The target is an AfsR/SARP family transcriptional regulator from Actinomadura.

Target sequence: MNFGILGPLTVWREGERLDLGTPKARVLLAVLLCHAGTPVPEDQLIGALWGDAPPKSAGKNVQTYVHRLRRRLGDPARVVRQGPGYLVSLVRDELDAARFEDLAAQGAPRRRPVSRRRRPAICAKR

Starting nanobody, numbered sequentially along the chain: EVQLVESGGGLVQPGGSLRLSCAASGFTFGNYFMSWVRQAPGKGLEWVSYIGWDGDYTNYADSVKGRFTISRDNSKNTLYLQMNSLRAEDTASYYCARNYGGGKRPDVWGQGTLVTVSS

Predicted structure:
């Protein structure tokens, strides 16, 4: 499976682009991918989804979006509950941002020191 | 044939130090999060630590924070666990495991190495 976050969020399985459904479900997955498979606390997910105005049911709504993502990805093991949050299970080369970092880090005649990491635009969204 | 082979276990006195190693083969080591998991005699599995693809992300169980250090050398396909200030409750078989991200759901395990902390 291939995840793209360097441009608009994309997910590919066996050469087909997956339909991830609603904008909220897409935001949830994008936040998880920006953390490179490390856990994201539920409070941080709520902030990304609704900013300063979460509904009373925000926690239940996150569970609903997680359920929908699991169905759309076709593998419930991809979105994992861990501690107070969630993570996406992935291998480094499944993520386009990680592949780009690998290419930038390889020795080349014009190699520049990596003084700061390039952040994908989707990861800056609030 | 994916393989993980642990080494460096043994008998050590309380307060002592030990360094475990895990040699990986049969896969692209730098593509995976790696973890250490332990099992005390007669007990269940306890997650100890994980480390991200290039060492940027680390996490520890509260029981080992400040005493244990996970590290990796991708050029040698090797995972490490430096264990300092060892206690009797650290006595366990220690397993190297390959993970998908920071999850506690490894897909490949080593055979384990026994660490005994005793006077």
């Amino acid at each position: 499976m291939n995840f793209g976050i360097l441009g608009p969020l994309t997910v590919w399985r066996e050469g087909e682009r997956l339909d991830l459904g609603t904008p909220k479900a897409r935001v949830l997955l994008a936040v998880l991918l920006c953390h490179a498979g490390t856990p994201v606390p539920e409070d941080q997910l709520i902030g990304a989804l609704w900013g300063d105005a979460p509904p009373k049911s925000a926690g239940k709504n996150v569970q609903t979006y997680v359920h929908r993502l699991r169905r759309r990805l076709g593998d419930p093991a991809r979105v994992v509950r861990q501690g107070p949050g969630y993570l996406v299970s992935l291998v480094r080369d499944e993520l386009d941002a990680a592949r780009f970092e690998d290419l930038a880090a390889q020795g080349a005649p014009r190699r520049r020191p990596v003084s700061r990491r390039r952040r994908p635009a989707i990861c800056a969204k609030r | 044939e994916v393989q993980l082979v642990e080494s460096g276990g043994g008998l050590v006195q309380p307060g002592g130090s030990l360094r475990l190693s895990c040699a990986a083969s049969g896969f692209t080591f730098g593509n995976y999060f790696m973890s250490w998991v332990r099992q005390a005699p007669g007990k269940g599995l306890e997650w100890v630590s994980y480390i991200g693809w290039d060492g940027d992300y680390t996490n520890y169980a509260d029981s080992v924070k400040g005493r244990f250090t996970i590290s990796r050398d991708n050029s040698k396909n090797t995972l490490y666990l430096q264990m300092n200030s060892l206690r009797a409750e650290d006595t366990a078989s220690y397993y190297c495991a390959r993970n998908y991200g920071g999850g506690k759901r490894p897909d490949v395990w080593g055979q384990g190495t026994l660490v005994t902390v005793s006077s």

All structures and binding effects described here are computed, and none has been measured in a laboratory.

The first round makes Y100F and R105H in the binder's third recognition loop, CDR3. Tyr100 rests against target loop residues Ser89 and Val91, while Arg105 has no lasting contact. The modelled interaction gets weaker, and the starting design remains the running best. The variant cannot be placed reliably on the target, so the cost could lie in the lost hydroxyl, the reduced positive charge or both.

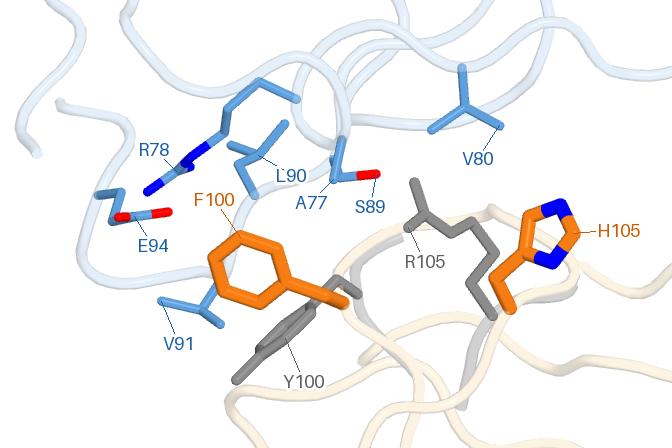
Y100F and R105H near target Arg78, Ser89 and Val91, with old side chains gray, new ones orange and target residues blue. Each close-up shows one of several predicted models, with close polar atoms joined by dashes; the discussion ignores those that don't recur across predictions.

Round two alters CDR1 with N31H and Y32F. Binder Asn31 lies against target residues 91 to 93, hydrogen bonding to Asp93 and, backbone to backbone, to Arg92. Binder Tyr32 leans on target Val91. The calculation disfavors the pair and yields no dependable structure. Histidine may fit poorly where the smaller amide sat, though the missing tyrosine hydroxyl could also matter.

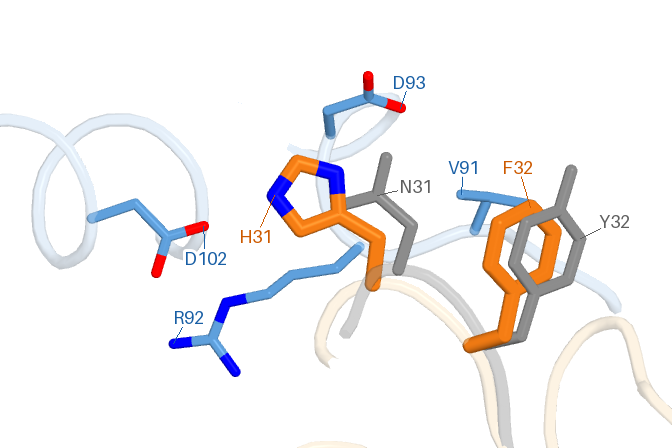
N31H and Y32F beside target Val91, Arg92 and Asp93.

Round three combines D54G in CDR2 with K104G in CDR3. Binder Asp54 forms a salt bridge with target Arg92, and binder Lys104 lies against the target strand residue Gln82, also making a backbone hydrogen bond to it. By the model, this variant is less likely to bind. Its placement is uncertain. Glycine removes side-chain contacts and loosens loops, but neither mutation can be blamed individually.

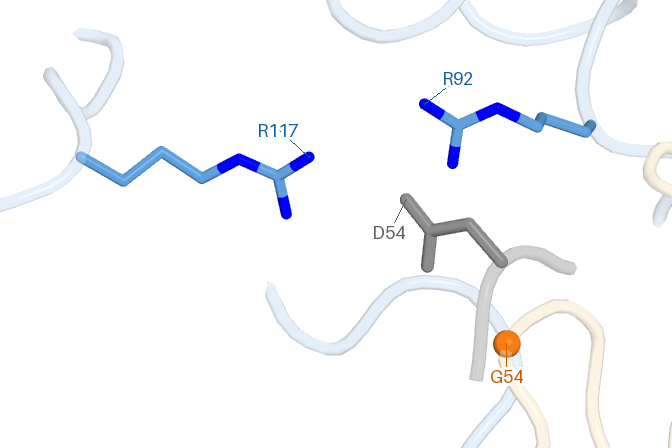
D54G with target Arg92 and Arg117.

Round four brings G103S and K104R to CDR3, where Gly103 grazes target Gln82 and Leu87 and Lys104 holds on to that same glutamine. The modelled interaction gets stronger, and both mutations enter the running best. The new residues make the same contacts as the old, which leaves the gain unexplained. Serine might steady the loop, since it allows fewer backbone conformations than glycine.

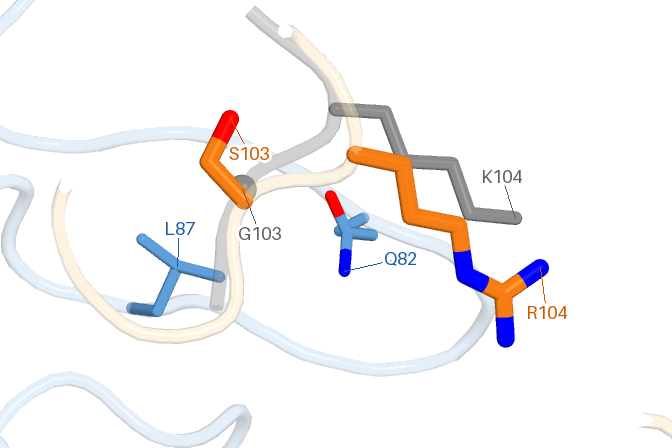
G103S and K104R next to target Gln82 and Leu87.

In round five, R104Y alone replaces the binder arginine lying against target Gln82. Predicted binding is essentially unchanged, so arginine stays. Tyrosine preserves both the packing and the backbone hydrogen bond, suggesting that this contact does not depend on a positive charge.

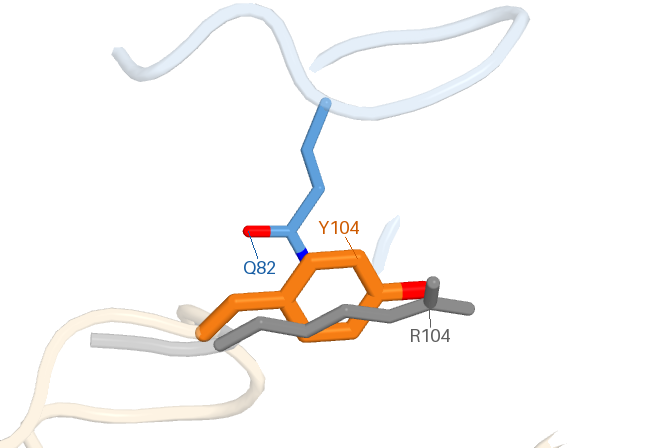
R104Y beside target Gln82.

Round six pairs G30Y with N31H in CDR1. Binder Gly30 only brushes target Arg92, while binder Asn31 hydrogen bonds to the target helix at Arg92 and Asp93. The variant is disfavored by the calculation, with no clear bound arrangement. N31H has now appeared in two setbacks, which hints that the asparagine matters, although another mutation accompanies it each time.

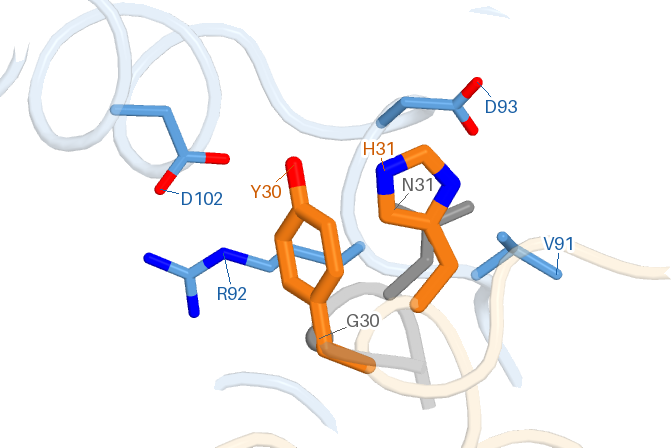
G30Y and N31H near target Arg92, Asp93 and Asp102.

Round seven changes CDR2 with W53Y and Y57T. Binder Trp53 spreads across target Ala36, Leu90, Val91, Arg92 and Ala98, and binder Tyr57 covers target Ala36 and Thr38. The modelled interaction gets far weaker. No trustworthy complex emerges, but a loss of nonpolar surface is a plausible cause. The broad indole reaches target segments far apart in sequence, which a smaller ring may fail to do, and threonine has no ring to offer.

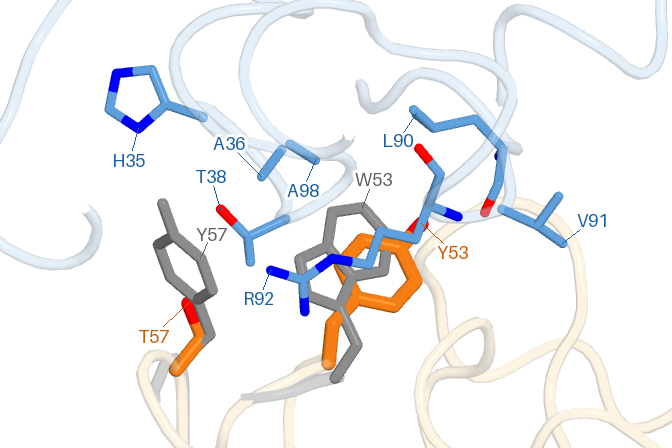
W53Y and Y57T laid onto the earlier design's pose, with target Ala36, Thr38, Leu90 and Arg92.

Round eight makes G52N and D54G, also in CDR2. Binder Gly52 has no regular partner. Binder Asp54 pairs with target Arg92 but also sits near the target's negatively charged Glu101 and Asp102. The calculation favors this variant, and it becomes the running best.

The binder shifts on the target, and its new Asn52 hydrogen bonds to the backbone of target Gly37, while its Gly54 makes no lasting contact. Binder Tyr50 gains packing and a hydrogen bond with target Gln82, and binder Phe33 moves from target Thr38 to Gly37. Binder Trp53 and Tyr57 let go of target Val91 and Ala36, respectively. The new hydrogen bonds, perhaps with relief from charge repulsion, seem to outweigh the lost salt bridge. D54G was also part of the setback in round three, a reminder that a mutation cannot be judged apart from its companions.

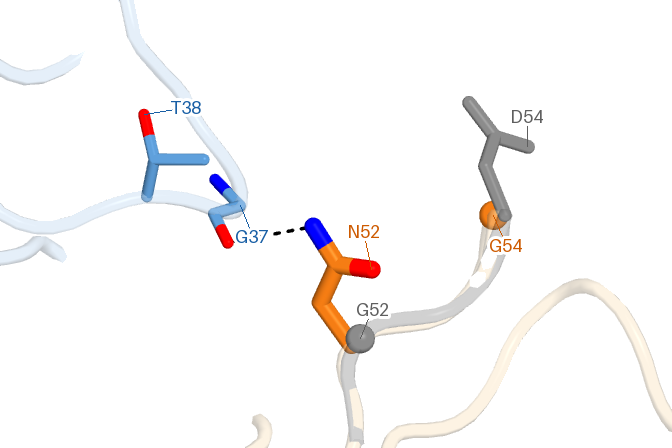
G52N and D54G near target Gly37 and Thr38, with the old binder laid onto the new pose.

Round nine tries Y100W and R104L in CDR3. At this stage binder Tyr100 rests on target Val91, and binder Arg104 no longer has a steady partner. The design is less likely to bind, by the model. Trp100 lies against target Arg78 and makes a backbone hydrogen bond to target Ser89, while Leu104 skims target Gln82. These contacts may not repay the loss of packing on the valine, or removing the arginine may carry its own cost.

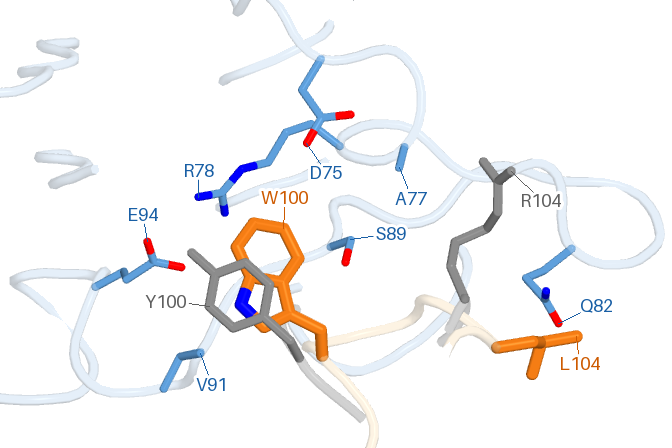
Y100W and R104L among target Arg78, Gln82, Ser89 and Val91.

In round ten, N52S shortens the CDR2 side chain that hydrogen bonds to target Gly37. The calculation strongly disfavors it. Serine keeps no stable contact, probably because its hydroxyl cannot reach the target backbone as the longer amide does. As a single mutation, this is direct evidence that the predicted interface depends on binder Asn52.

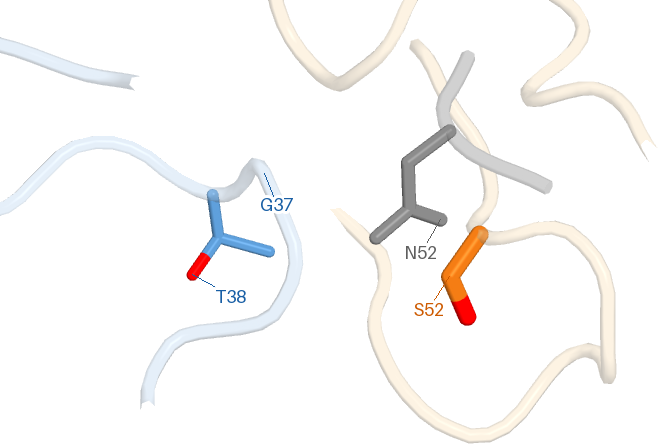
N52S beside target Gly37 and Thr38.

Round eleven replaces CDR2 tyrosines through Y50T and Y57S. Tyr50 touches and hydrogen bonds to target Gln82, and Tyr57 lies over target loop residues Thr38 and Pro39. A weaker modelled interaction results. Thr50 loses touch with the target, and Ser57 only grazes target Thr38. Both retain a hydroxyl, so what is missing is probably the reach and flat surface of the rings.

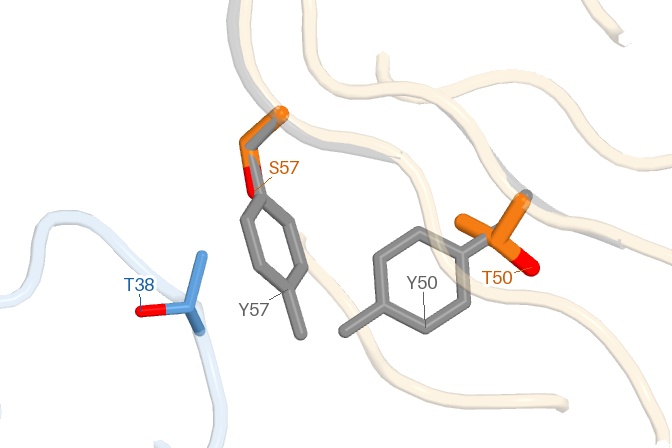
Y50T and Y57S with target Thr38, the old binder superimposed on the new pose.

Round twelve introduces Y32M in CDR1 and Y100S in CDR3, where both tyrosines press against target Val91. By the model, the variant is much less likely to bind. Its geometry is too uncertain to read contacts from. Removing both rings may uncover the nonpolar valine, with flexible methionine and small serine making poor substitutes, but their separate effects are unknown.

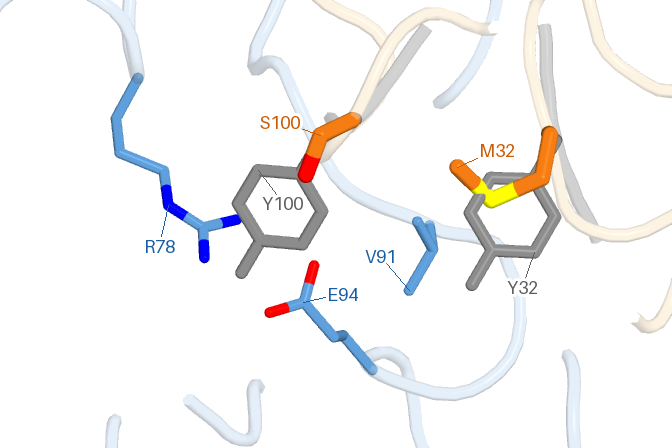
Y32M and Y100S around target Arg78, Val91 and Glu94.

Round thirteen makes Y57L and N59Q in CDR2. Binder Tyr57 covers target Thr38 and Pro39, and binder Asn59 lightly touches target Gln82. The pair is disfavored by the calculation. Leu57 just reaches target Thr38, and Gln59 finds no steady partner. Binder Trp53 regains target Val91 as binder Asn31 loses it, and target Gly37 loses both its packing with binder Trp53 and its hydrogen bond to binder Asn52. The disturbance appears to spread to neighboring contacts.

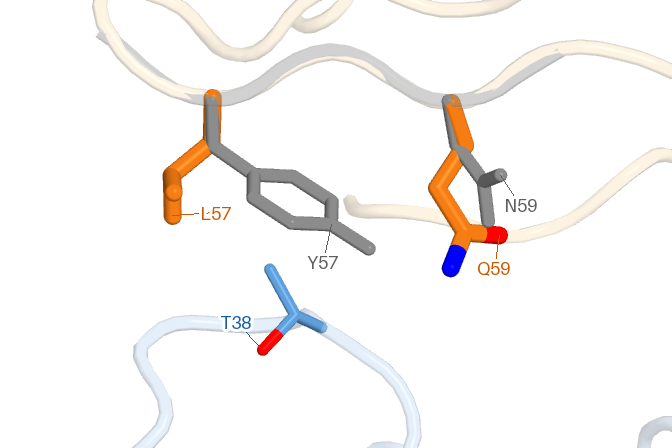
Y57L and N59Q with target Thr38, the old binder overlaid on the new pose.

Round fourteen applies Y57S alone, taking the binder's ring away from target Thr38 and Pro39. The modelled interaction weakens. Serine makes only glancing contact with target residues 37 to 39, and binder Tyr50 loses its hydrogen bond to target Gln82. This isolates a contribution from Tyr57, whose ring probably both covers the target loop and helps position the rest of CDR2.

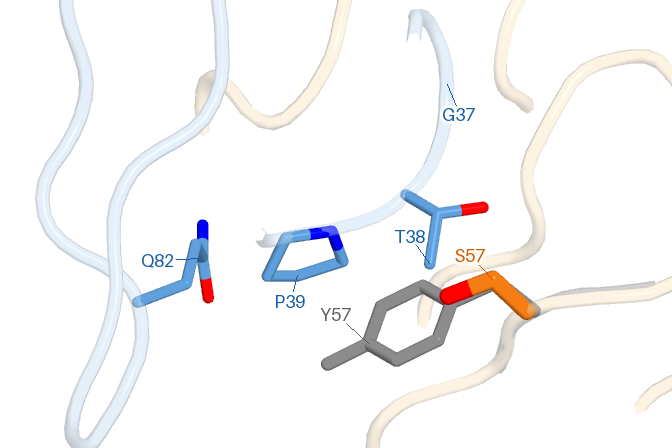
Y57S with target Gly37, Thr38, Pro39 and Gln82.

Round fifteen puts G101F and R104F into CDR3. Binder Gly101 sits lightly against target Ser89 and Leu90, and binder Arg104 has no persistent contact. The model finds this variant less likely to bind. Phe101 nevertheless settles against target Arg78, and Phe104 against target Val80 and Gln82. The added packing does not account for the outcome; losing glycine's backbone freedom or arginine's polarity might.

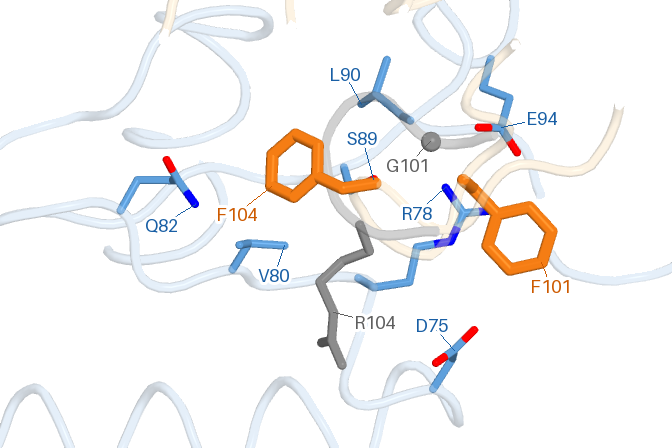
G101F and R104F near target Arg78, Val80, Gln82 and Ser89.

Round sixteen makes P106F at a CDR3 position with no sustained target contact. The modelled interaction gets far stronger, and the mutation joins the running best. Phe106 does not engage the target either, but its neighbor Arg105 now forms a salt bridge with target loop residue Asp75. The effect seems indirect: replacing the constrained proline with phenylalanine may reshape the loop so that the arginine can reach the carboxylate.

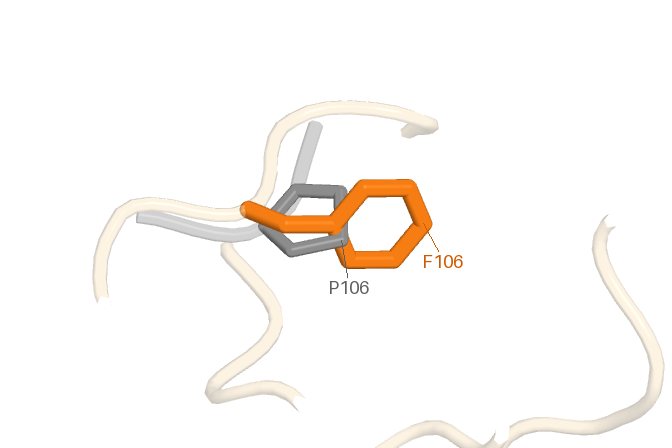
P106F in the binder, with no target residue close enough to be drawn.

The best design overall carries G52N, D54G, G103S, K104R and P106F. By the model it is far more likely to bind than the starting nanobody, and its interface is predicted with confidence.

Final sequence: EVQLVESGGGLVQPGGSLRLSCAASGFTFGNYFMSWVRQAPGKGLEWVSYINWGGDYTNYADSVKGRFTISRDNSKNTLYLQMNSLRAEDTASYYCARNYGGSRRFDVWGQGTLVTVSS

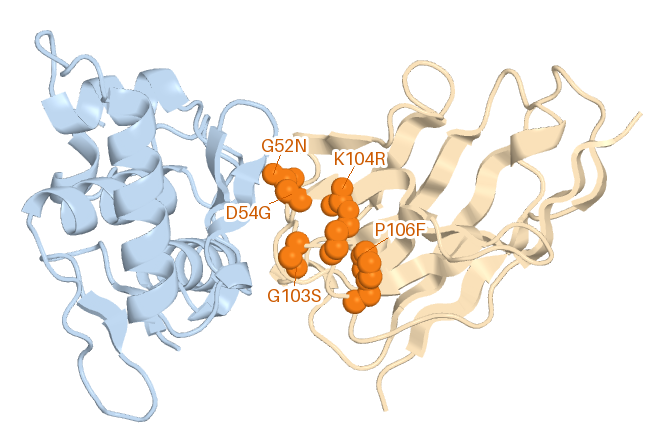
The whole final complex, with the target pale blue, the binder pale orange and side chains that differ from the start as orange spheres.

Against this target, the predictions favor a binder that surrounds well-placed hydrogen bonds with aromatic rings. The clearest needs are in CDR2: asparagine at 52 to reach the backbone of target Gly37, and tyrosine at 57 to cover target Thr38 and Pro39. Paired mutations give less direct support for binder Trp53 across target Ala36, Leu90 and Arg92, binder Tyr50 at target Gln82, and binder Asn31 at target Arg92 and Asp93. The same holds for binder Tyr32 on target Val91, and for binder Tyr100, which ends up against target Ser89 and hydrogen bonded to target Arg78.

In CDR3, the predictions prefer phenylalanine to proline at 106, apparently so that Arg105 can pair with target Asp75. Binder position 104 accepts tyrosine as well as arginine in the earlier pose, and position 54 can do without its acid when Asn52 is present. The changes to avoid are shortening Asn52 and trading the interface rings for smaller or aliphatic side chains. Extra bulk at binder positions 30, 31, 100 and 101 is also disfavored in the combinations tried, even where it creates new contacts.